The target was a YlmC/YmxH family sporulation protein from Bacillota.

Target sequence: MRASELDGKEVIDIQSGERYGVLKKSELLLDLSTGTVESLVIVKRGWTGRDVEVKTIPWRSIQKISDELILFEDRETTASGETDPRNI

Starting minibinder sequence: SNLENYSFDVVLRDDGSIVVLLTDPDGRRFEYDRSSLDDFRRFLRAVGPDPDGLWRFRNRDERAGKLKNGRLRELPDGVEYRHYITSRDLNQ

Here is the predicted structure of the unmutated complex.
């Protein structure tokens, strides 16, 4: 598919049901050394009229792309209930 | 900027691979698949972005100076960018 075909699709986290809205200015992070898509960046126009990054979705987290929808699952570590102890 | 009249598009394949489509100001088309992306990276090095980083592609408005992983630099006068574009030109 062309990357331009991503615009107009609604982005939904299928785990939480969170809706990120319809893509209007989708951006991709491309890894040219491997020839692969690293992530989809969701950009929205802020209240100032400037673009604001809302979410970066790892391409591997996308479960389905249909004519109307982009469905992803935002996977967290299993340790979140164990007070995810980030040393950084 | 010499790149304001270039356009880029990307084909997303089912296996997660990409093809970069470049249209120059004369309407000539170039394809860069996995086997030729190094030629596209050489083109990007001539115009400014760091080709070793992630390349941010914006679907509708790919212009000079809009790549997030590096700033596109304008080509200096007399720089022959054609040395970085393969003979896979769809218009030739």
């Amino acid at each position: 598919m062309r990357a331009s075909e991503l615009d107009g699709k609604e982005v939904i986290d299928i785990q939480s049901g969170e809706r990120y809205g319809v893509l209007k200015k989708s951006e991709l992070l491309l890894d040219l050394s491997t020839g692969t898509v690293e992530s989809l960046v969701i950009v929205k126009r802020g209240w100032t009229g400037r673009d604001v990054e809302v979410k970066t979705i790892p391409w591997r987290s996308i479960q389905k792309i249909s004519d109307e929808l982009i469905l992803f699952e935002d996977r967290e570590t299993t340790a979140s209930g164990e007070t995810d102890p980030r040393n950084i | 900027s010499n790149l304001e009249n270039y356009s880029f598009d990307v084909v997303l394949r089912d296996d997660g691979s990409i093809v970069v489509l470049l249209t120059d100001p004369d309407g000539r088309r170039f394809e860069y698949d996995r086997s030729s992306l190094d030629d596209f990276r050489r083109f990007l090095r001539a115009v400014g972005p760091d080709p070793d980083g992630l390349w941010r592609f914006r679907n509708r408005d790919e212009r000079a100076g809009k790549l997030k992983n590096g700033r596109l630099r304008e080509l200096p006068d007399g720089v022959e960018y054609r040395h970085y574009i393969t003979s896979r030109d769809l218009n030739q």

Every structure and outcome here reflects how a structure prediction model saw the interface, and none was measured in a lab.

The first mutant carried I18H, in the binder's second strand, and was inferior by the score to the starting design. Ile18 had rested against target Leu30, Gly35 and Thr36, with a backbone hydrogen bond to Gly35. Histidine kept these contacts, reached target Val37 and added hydrogen bonds to the target backbone. The patch probably suited a nonpolar side chain more than extra polar contacts. The starting design remained the parent, the best design so far and the basis for the next mutant.

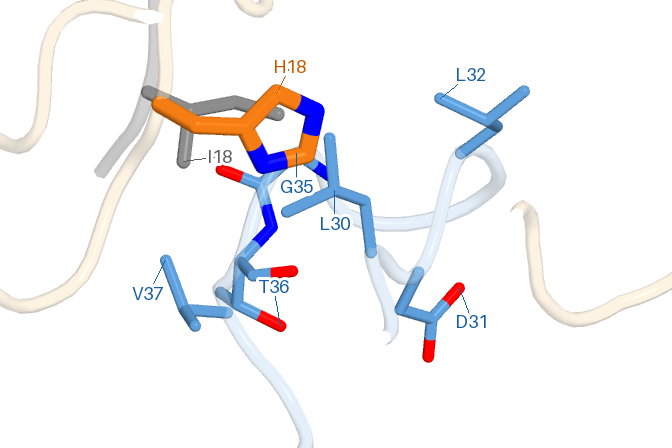
I18H near target Leu30, Gly35, Thr36 and Val37, with the old side chain gray, the new one orange and target residues blue. Each close-up shows one of several predicted models, with close polar atoms joined by dashes; the text goes by what most predictions agree on, which may be fewer bonds.

With I18Q at the same position, predicted affinity fell sharply. The model could not place this mutant with confidence, so its contacts could not be read. Glutamine, like histidine, is more polar than isoleucine, which supported the inference that the surface around target Leu30 favored a hydrophobic partner.

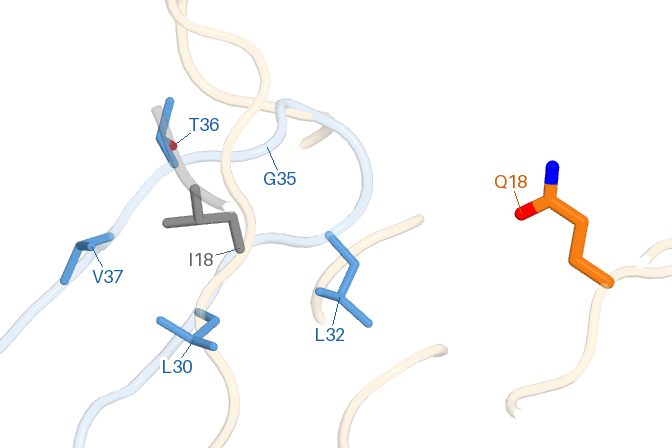
I18Q laid onto the parent's pose, near target Leu30, Gly35 and Thr36.

L44A, in the first helix, made the binder less likely to bind, by the model. Leu44 had only grazed target Leu32, and alanine made no lasting contact. Elsewhere, binder Arg56 stopped packing against target Glu27, and binder Arg60 lost its hydrogen bond to target Lys24. The larger leucine may have helped hold the binder in shape.

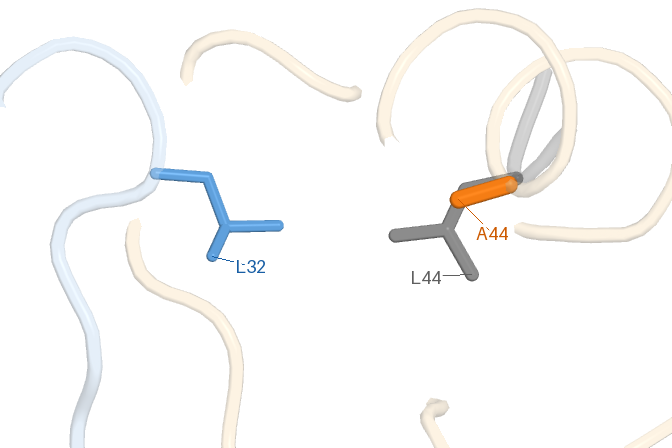
L44A beside target Leu32.

The loop substitution R34M was far inferior by the score. Arg34 had made only glancing contact with target Thr34, yet the methionine mutant had no reliable predicted placement. So light a contact did not explain so large a loss.

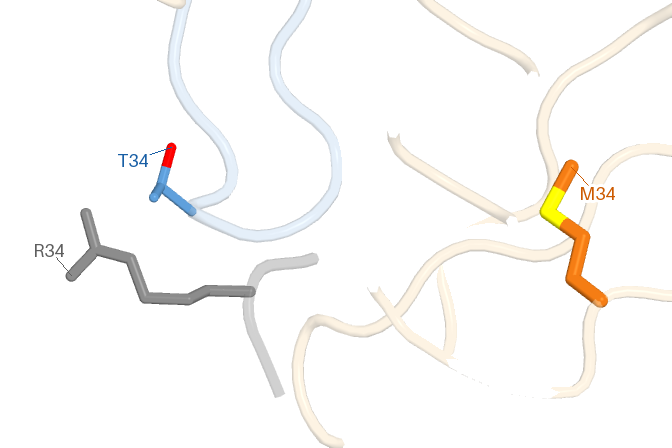
R34M laid onto the parent's pose, beside target Thr34.

G53K, in another loop, left predicted affinity about the same. Glycine and lysine both just brushed target Leu30, so the long, charged side chain apparently found nothing to add. The substitution was not carried forward.

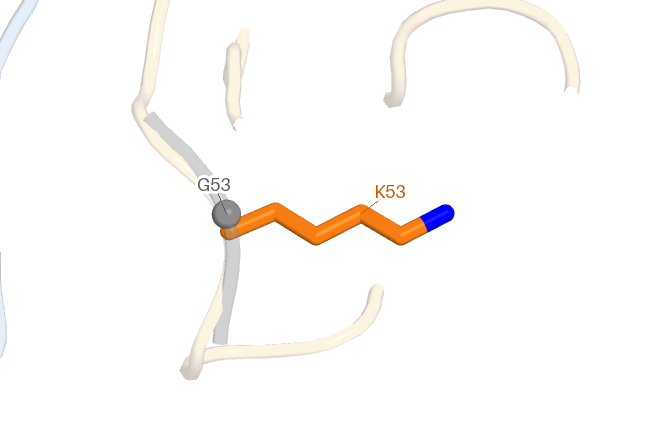
G53K, with no target residue near enough to be drawn.

Predicted affinity rose with K68Y, in the fifth strand. Lys68 had skimmed target Glu53, whereas tyrosine lay against target Ser4 in a shifted pose. Binder Leu12 and Ile18 now reached target Val37, and binder Gly16 formed a backbone hydrogen bond with it, while some packing against target Met1, Leu30 and Asp31 was lost. The gain may have come as much from this repositioning as from the ring itself. This mutant became the parent.

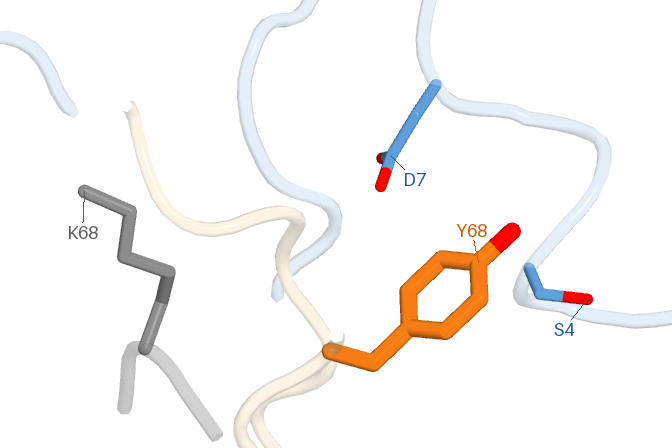
K68Y near target Ser4 and Asp7, with the old binder laid onto the new pose.

The next mutant, with V79N in a loop, was less likely to bind, by the model. Val79 had formed a backbone hydrogen bond with target Leu30 and leaned on target Leu32. Asparagine held neither contact, and the pose moved so that binder Trp55 bonded to Leu30, as it had in the starting design. A polar side chain was probably a poor replacement for valine beside these leucines.

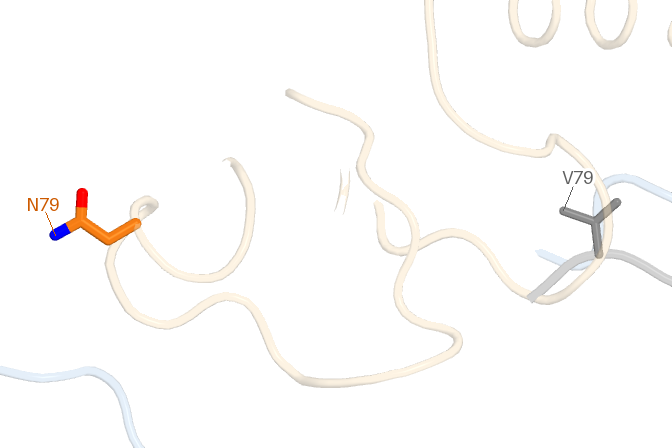
V79N, with the old binder laid onto the new pose and no target residue close enough to draw.

L12G, in the first strand, brought a steep fall in predicted affinity. Leu12 had nestled among target Ala3, Leu28, Val37 and Trp59. Glycine preserved the backbone hydrogen bond to target Met1 but gave up all of that packing. Because the bond survived, the comparison suggested that much of this position's value lay in a side chain filling the hydrophobic pocket.

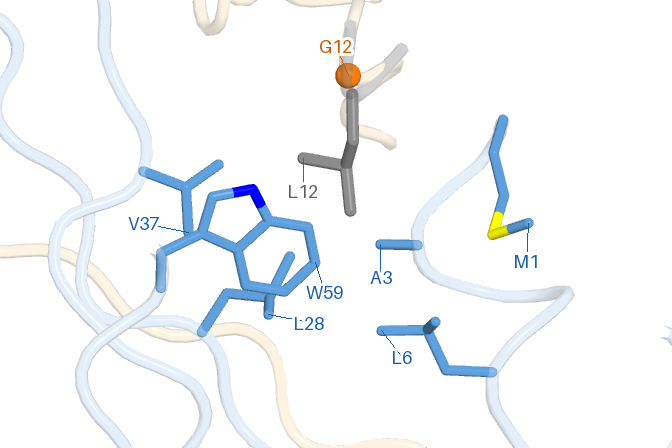
L12G among target Met1, Ala3, Leu28, Val37 and Trp59.

By the score, H83N in the sixth strand was level with the parent. His83 had touched target Ser4 and formed a backbone hydrogen bond with target Ser26. Asparagine retained only the bond, which implied that the ring's contact with Ser4 contributed little in this pose. The parent kept histidine.

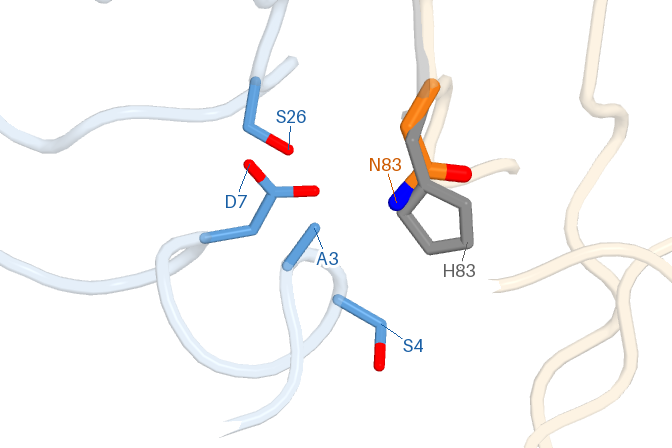
H83N near target Ala3, Ser4, Asp7 and Ser26.

Y68I changed position 68 again and proved inferior by the score. Isoleucine lost the tyrosine's contact with target Ser4 and found no steady replacement. The pose shifted, and the contacts with target Val37 that had arrived with K68Y disappeared. Hydrophobicity alone seemed insufficient here: tyrosine's broad ring probably supported an arrangement that neither lysine nor isoleucine could.

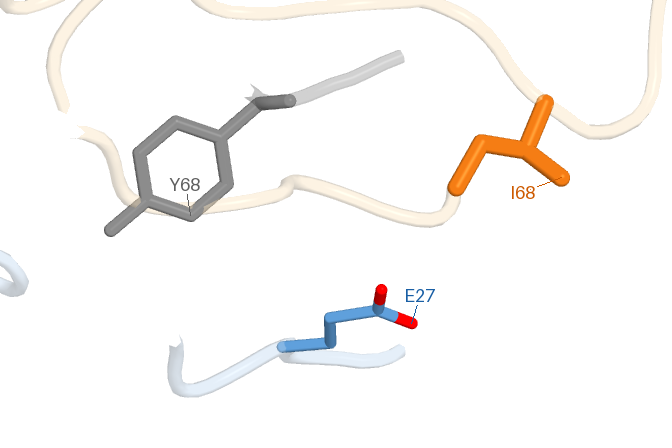
Y68I near target Glu27, with the old binder laid onto the new pose.

The loop mutant G78R was about as likely to bind as the parent, by the model. Gly78 had lightly touched target Leu30, and arginine formed a salt bridge with target Glu38. Charged groups give up favorable interactions with water when they pair, which may explain why the bridge brought no net gain. It was not adopted.

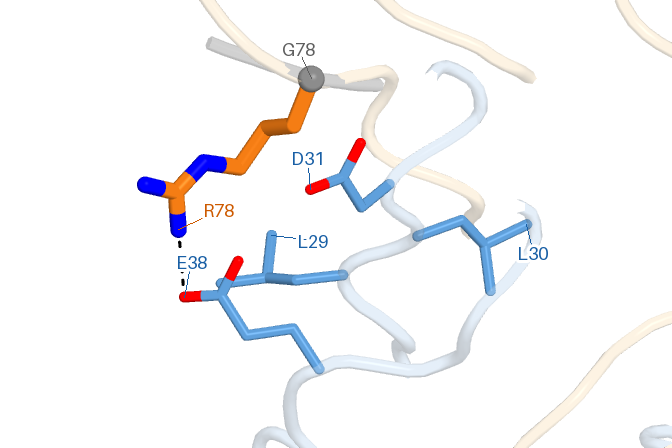
G78R near target Leu30 and Glu38.

Predicted affinity held roughly steady with L21I, in the second strand. Leu21 had lain against target Arg2, while isoleucine had no consistent contact. The pose shifted, and binder Asp9 lost its hydrogen bond to target Ser4. Those losses were either minor or offset, perhaps because binder Arg63 no longer sat near the like charge of target Arg2. Leucine stayed in the parent.

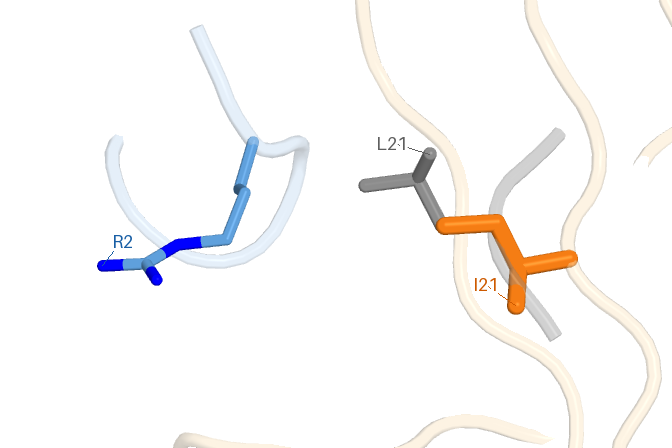
L21I beside target Arg2.

R63D reversed a charge in a loop, and predicted affinity fell. Arg63 had sat close to target Arg2, so an acidic residue might have been expected to turn repulsion into attraction. Aspartate, however, made no stable target contact, the pose moved, and binder Leu12 lost touch with target Val37. That rearrangement may have cost more than relieving the repulsion gained.

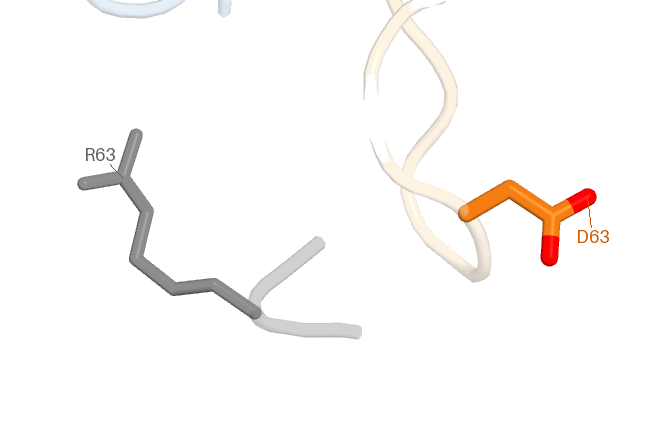
R63D, with the old binder laid onto the new pose and no target residue within drawing range.

The model judged F40D, in the first helix, far less likely to bind. Phe40 had pressed against target Leu32, and the aspartate mutant yielded no trustworthy pose. Replacing a large aromatic ring with a small charged group probably removed the cover for that leucine, and may also have unsettled the binder's own fold.

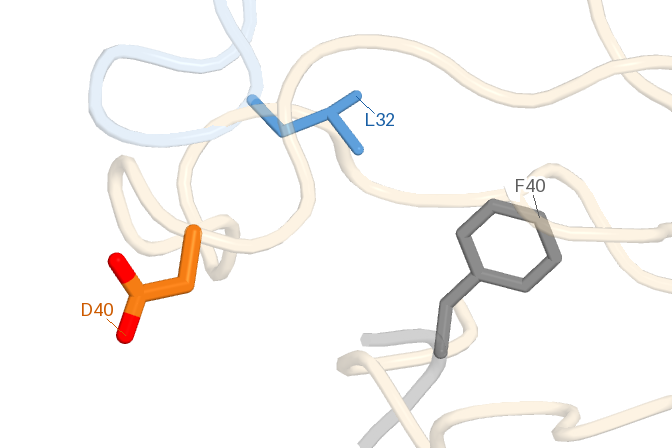
F40D laid onto the parent's pose, beside target Leu32.

H83L, in the sixth strand, was superior by the score. Where histidine had contacted target Ser4 and Ser26, leucine settled against target Leu30, and binder Thr86 gained a contact with target Lys25. The change of partners suggested that the strand had slid along the target, bringing leucine to a hydrophobic surface less suited to histidine or asparagine. H83L joined K68Y in the parent.

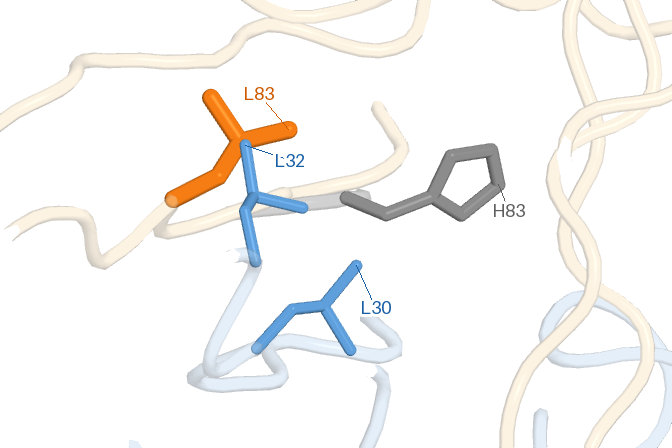
H83L near target Leu30 and Leu32, with the old binder laid onto the new pose.

E80R, in the same strand, made no appreciable difference to predicted affinity. Glu80 had lacked a regular partner on the target, whereas arginine lay against target Asp31 and formed a salt bridge with target Glu38. Binder Arg34 meanwhile lost a hydrogen bond to the backbone of target Thr34. As with G78R, reaching Glu38 gave no net benefit, and the parent was unchanged.

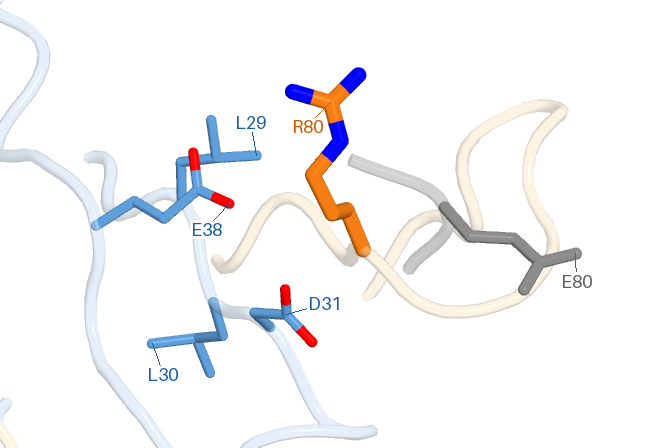
E80R near target Asp31 and Glu38, with the old binder laid onto the new pose.

With G70F, in the fifth strand, the design became more likely to bind, by the model. Glycine had made no sustained contact, while phenylalanine reached target Ser4. Binder Tyr68 also gained packing against target Asp7, and binder Ile85 against target Ser26. The ring plausibly filled open space and helped seat its neighbors, and replacing a flexible glycine may have steadied the strand. G70F was carried forward with K68Y and H83L.

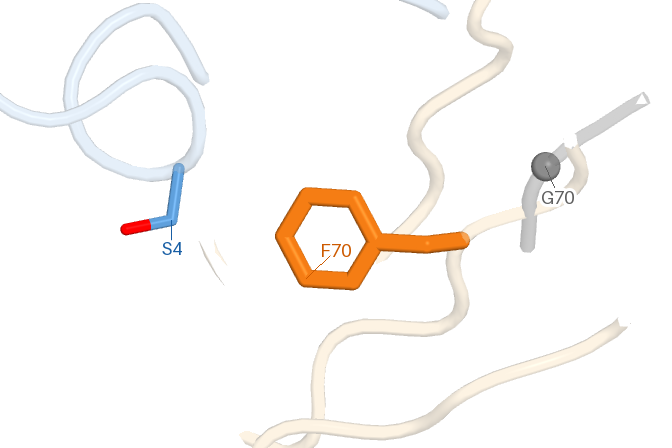
G70F beside target Ser4, with the old binder laid onto the new pose.

L83Y produced a mutant far inferior by the score. In this parent, Leu83 formed a backbone hydrogen bond with target Leu28 and fitted against both Leu28 and Leu30. Tyrosine kept the same contacts, and binder Arg82 even gained a salt bridge with target Glu53, so the contacts did not account for the drop. One possibility was that the bulkier ring and its polar hydroxyl fitted poorly against the leucines.

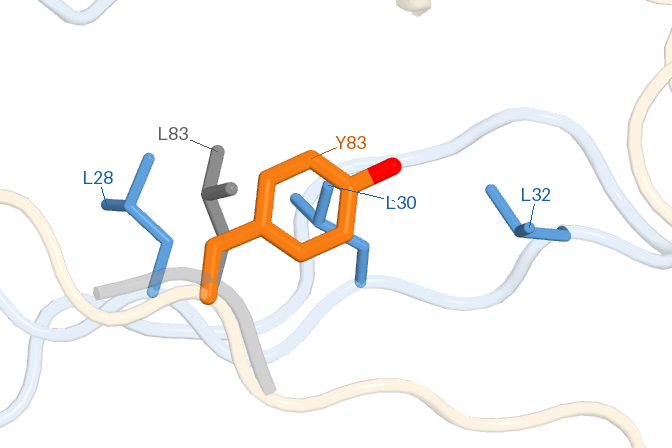
L83Y near target Leu28, Leu30 and Leu32.

E80R was tried again, now in the parent containing Phe70, and predicted affinity was essentially unchanged. This time Glu80 had been close to the like charge of target Glu38. Arginine replaced that pairing with a salt bridge and touched target Asp31. Even this apparent repair brought no advantage, perhaps because surrounding water weakened both the repulsion and the attraction. The substitution was left out.

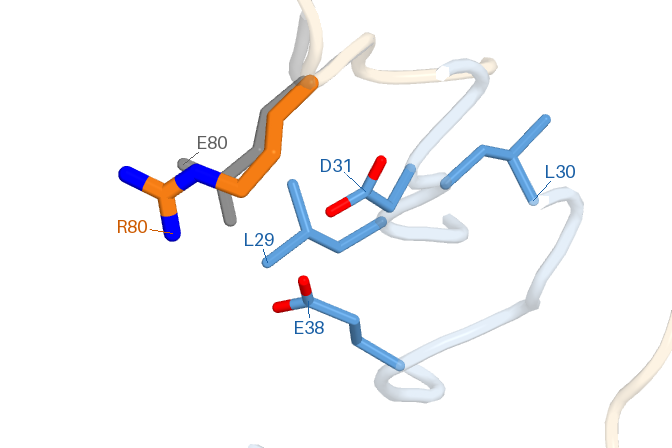
E80R near target Leu29, Leu30, Asp31 and Glu38.

The best design overall combined K68Y, G70F and H83L. It was far superior to the starting design by the score, and its interface was predicted with confidence.

Final sequence: SNLENYSFDVVLRDDGSIVVLLTDPDGRRFEYDRSSLDDFRRFLRAVGPDPDGLWRFRNRDERAGKLYNFRLRELPDGVEYRLYITSRDLNQ

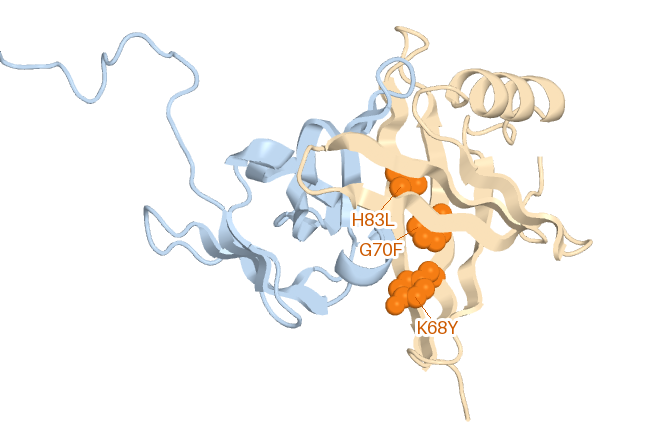
The whole final complex, with the target pale blue, the binder pale orange and the side chains changed by K68Y, G70F and H83L as orange spheres.

The predictions favored a binder that paired its backbone with the target's and covered the neighboring nonpolar surface. In the final model, binder Val79, Tyr81, Leu83 and Ile85 formed backbone hydrogen bonds with target Leu32, Leu30, Leu28 and Ser26, respectively, taking over an edge first held by the binder's fourth strand. Binder Val10 and Leu12 paired with the target's N-terminal segment, and binder Gly16 and Ile18 with target Val37 and Gly35.

The side chains favored around that framework were mostly hydrophobic: leucine at binder position 12 for the pocket by target Trp59, isoleucine at 18, phenylalanine at 40 against target Leu32, valine at 79, and leucine at 83 against target Leu28 and Leu30. Aromatic rings were preferred at binder positions 68 and 70, over target Ser4 and, for Tyr68, Asp7. The predictions also favored keeping binder Arg34, Leu44 and Arg63, although their direct contacts gave little sign of why.

The changes to avoid, by the model, were polar or charged residues at binder positions 18, 40 and 79, trimmed side chains at 12 and 44, isoleucine in place of the ring at 68, and tyrosine at 83. New salt bridges to target Glu38 were tolerated but earned nothing. Predicted affinity rose where a nonpolar or aromatic side chain of suitable size found a new place against the target.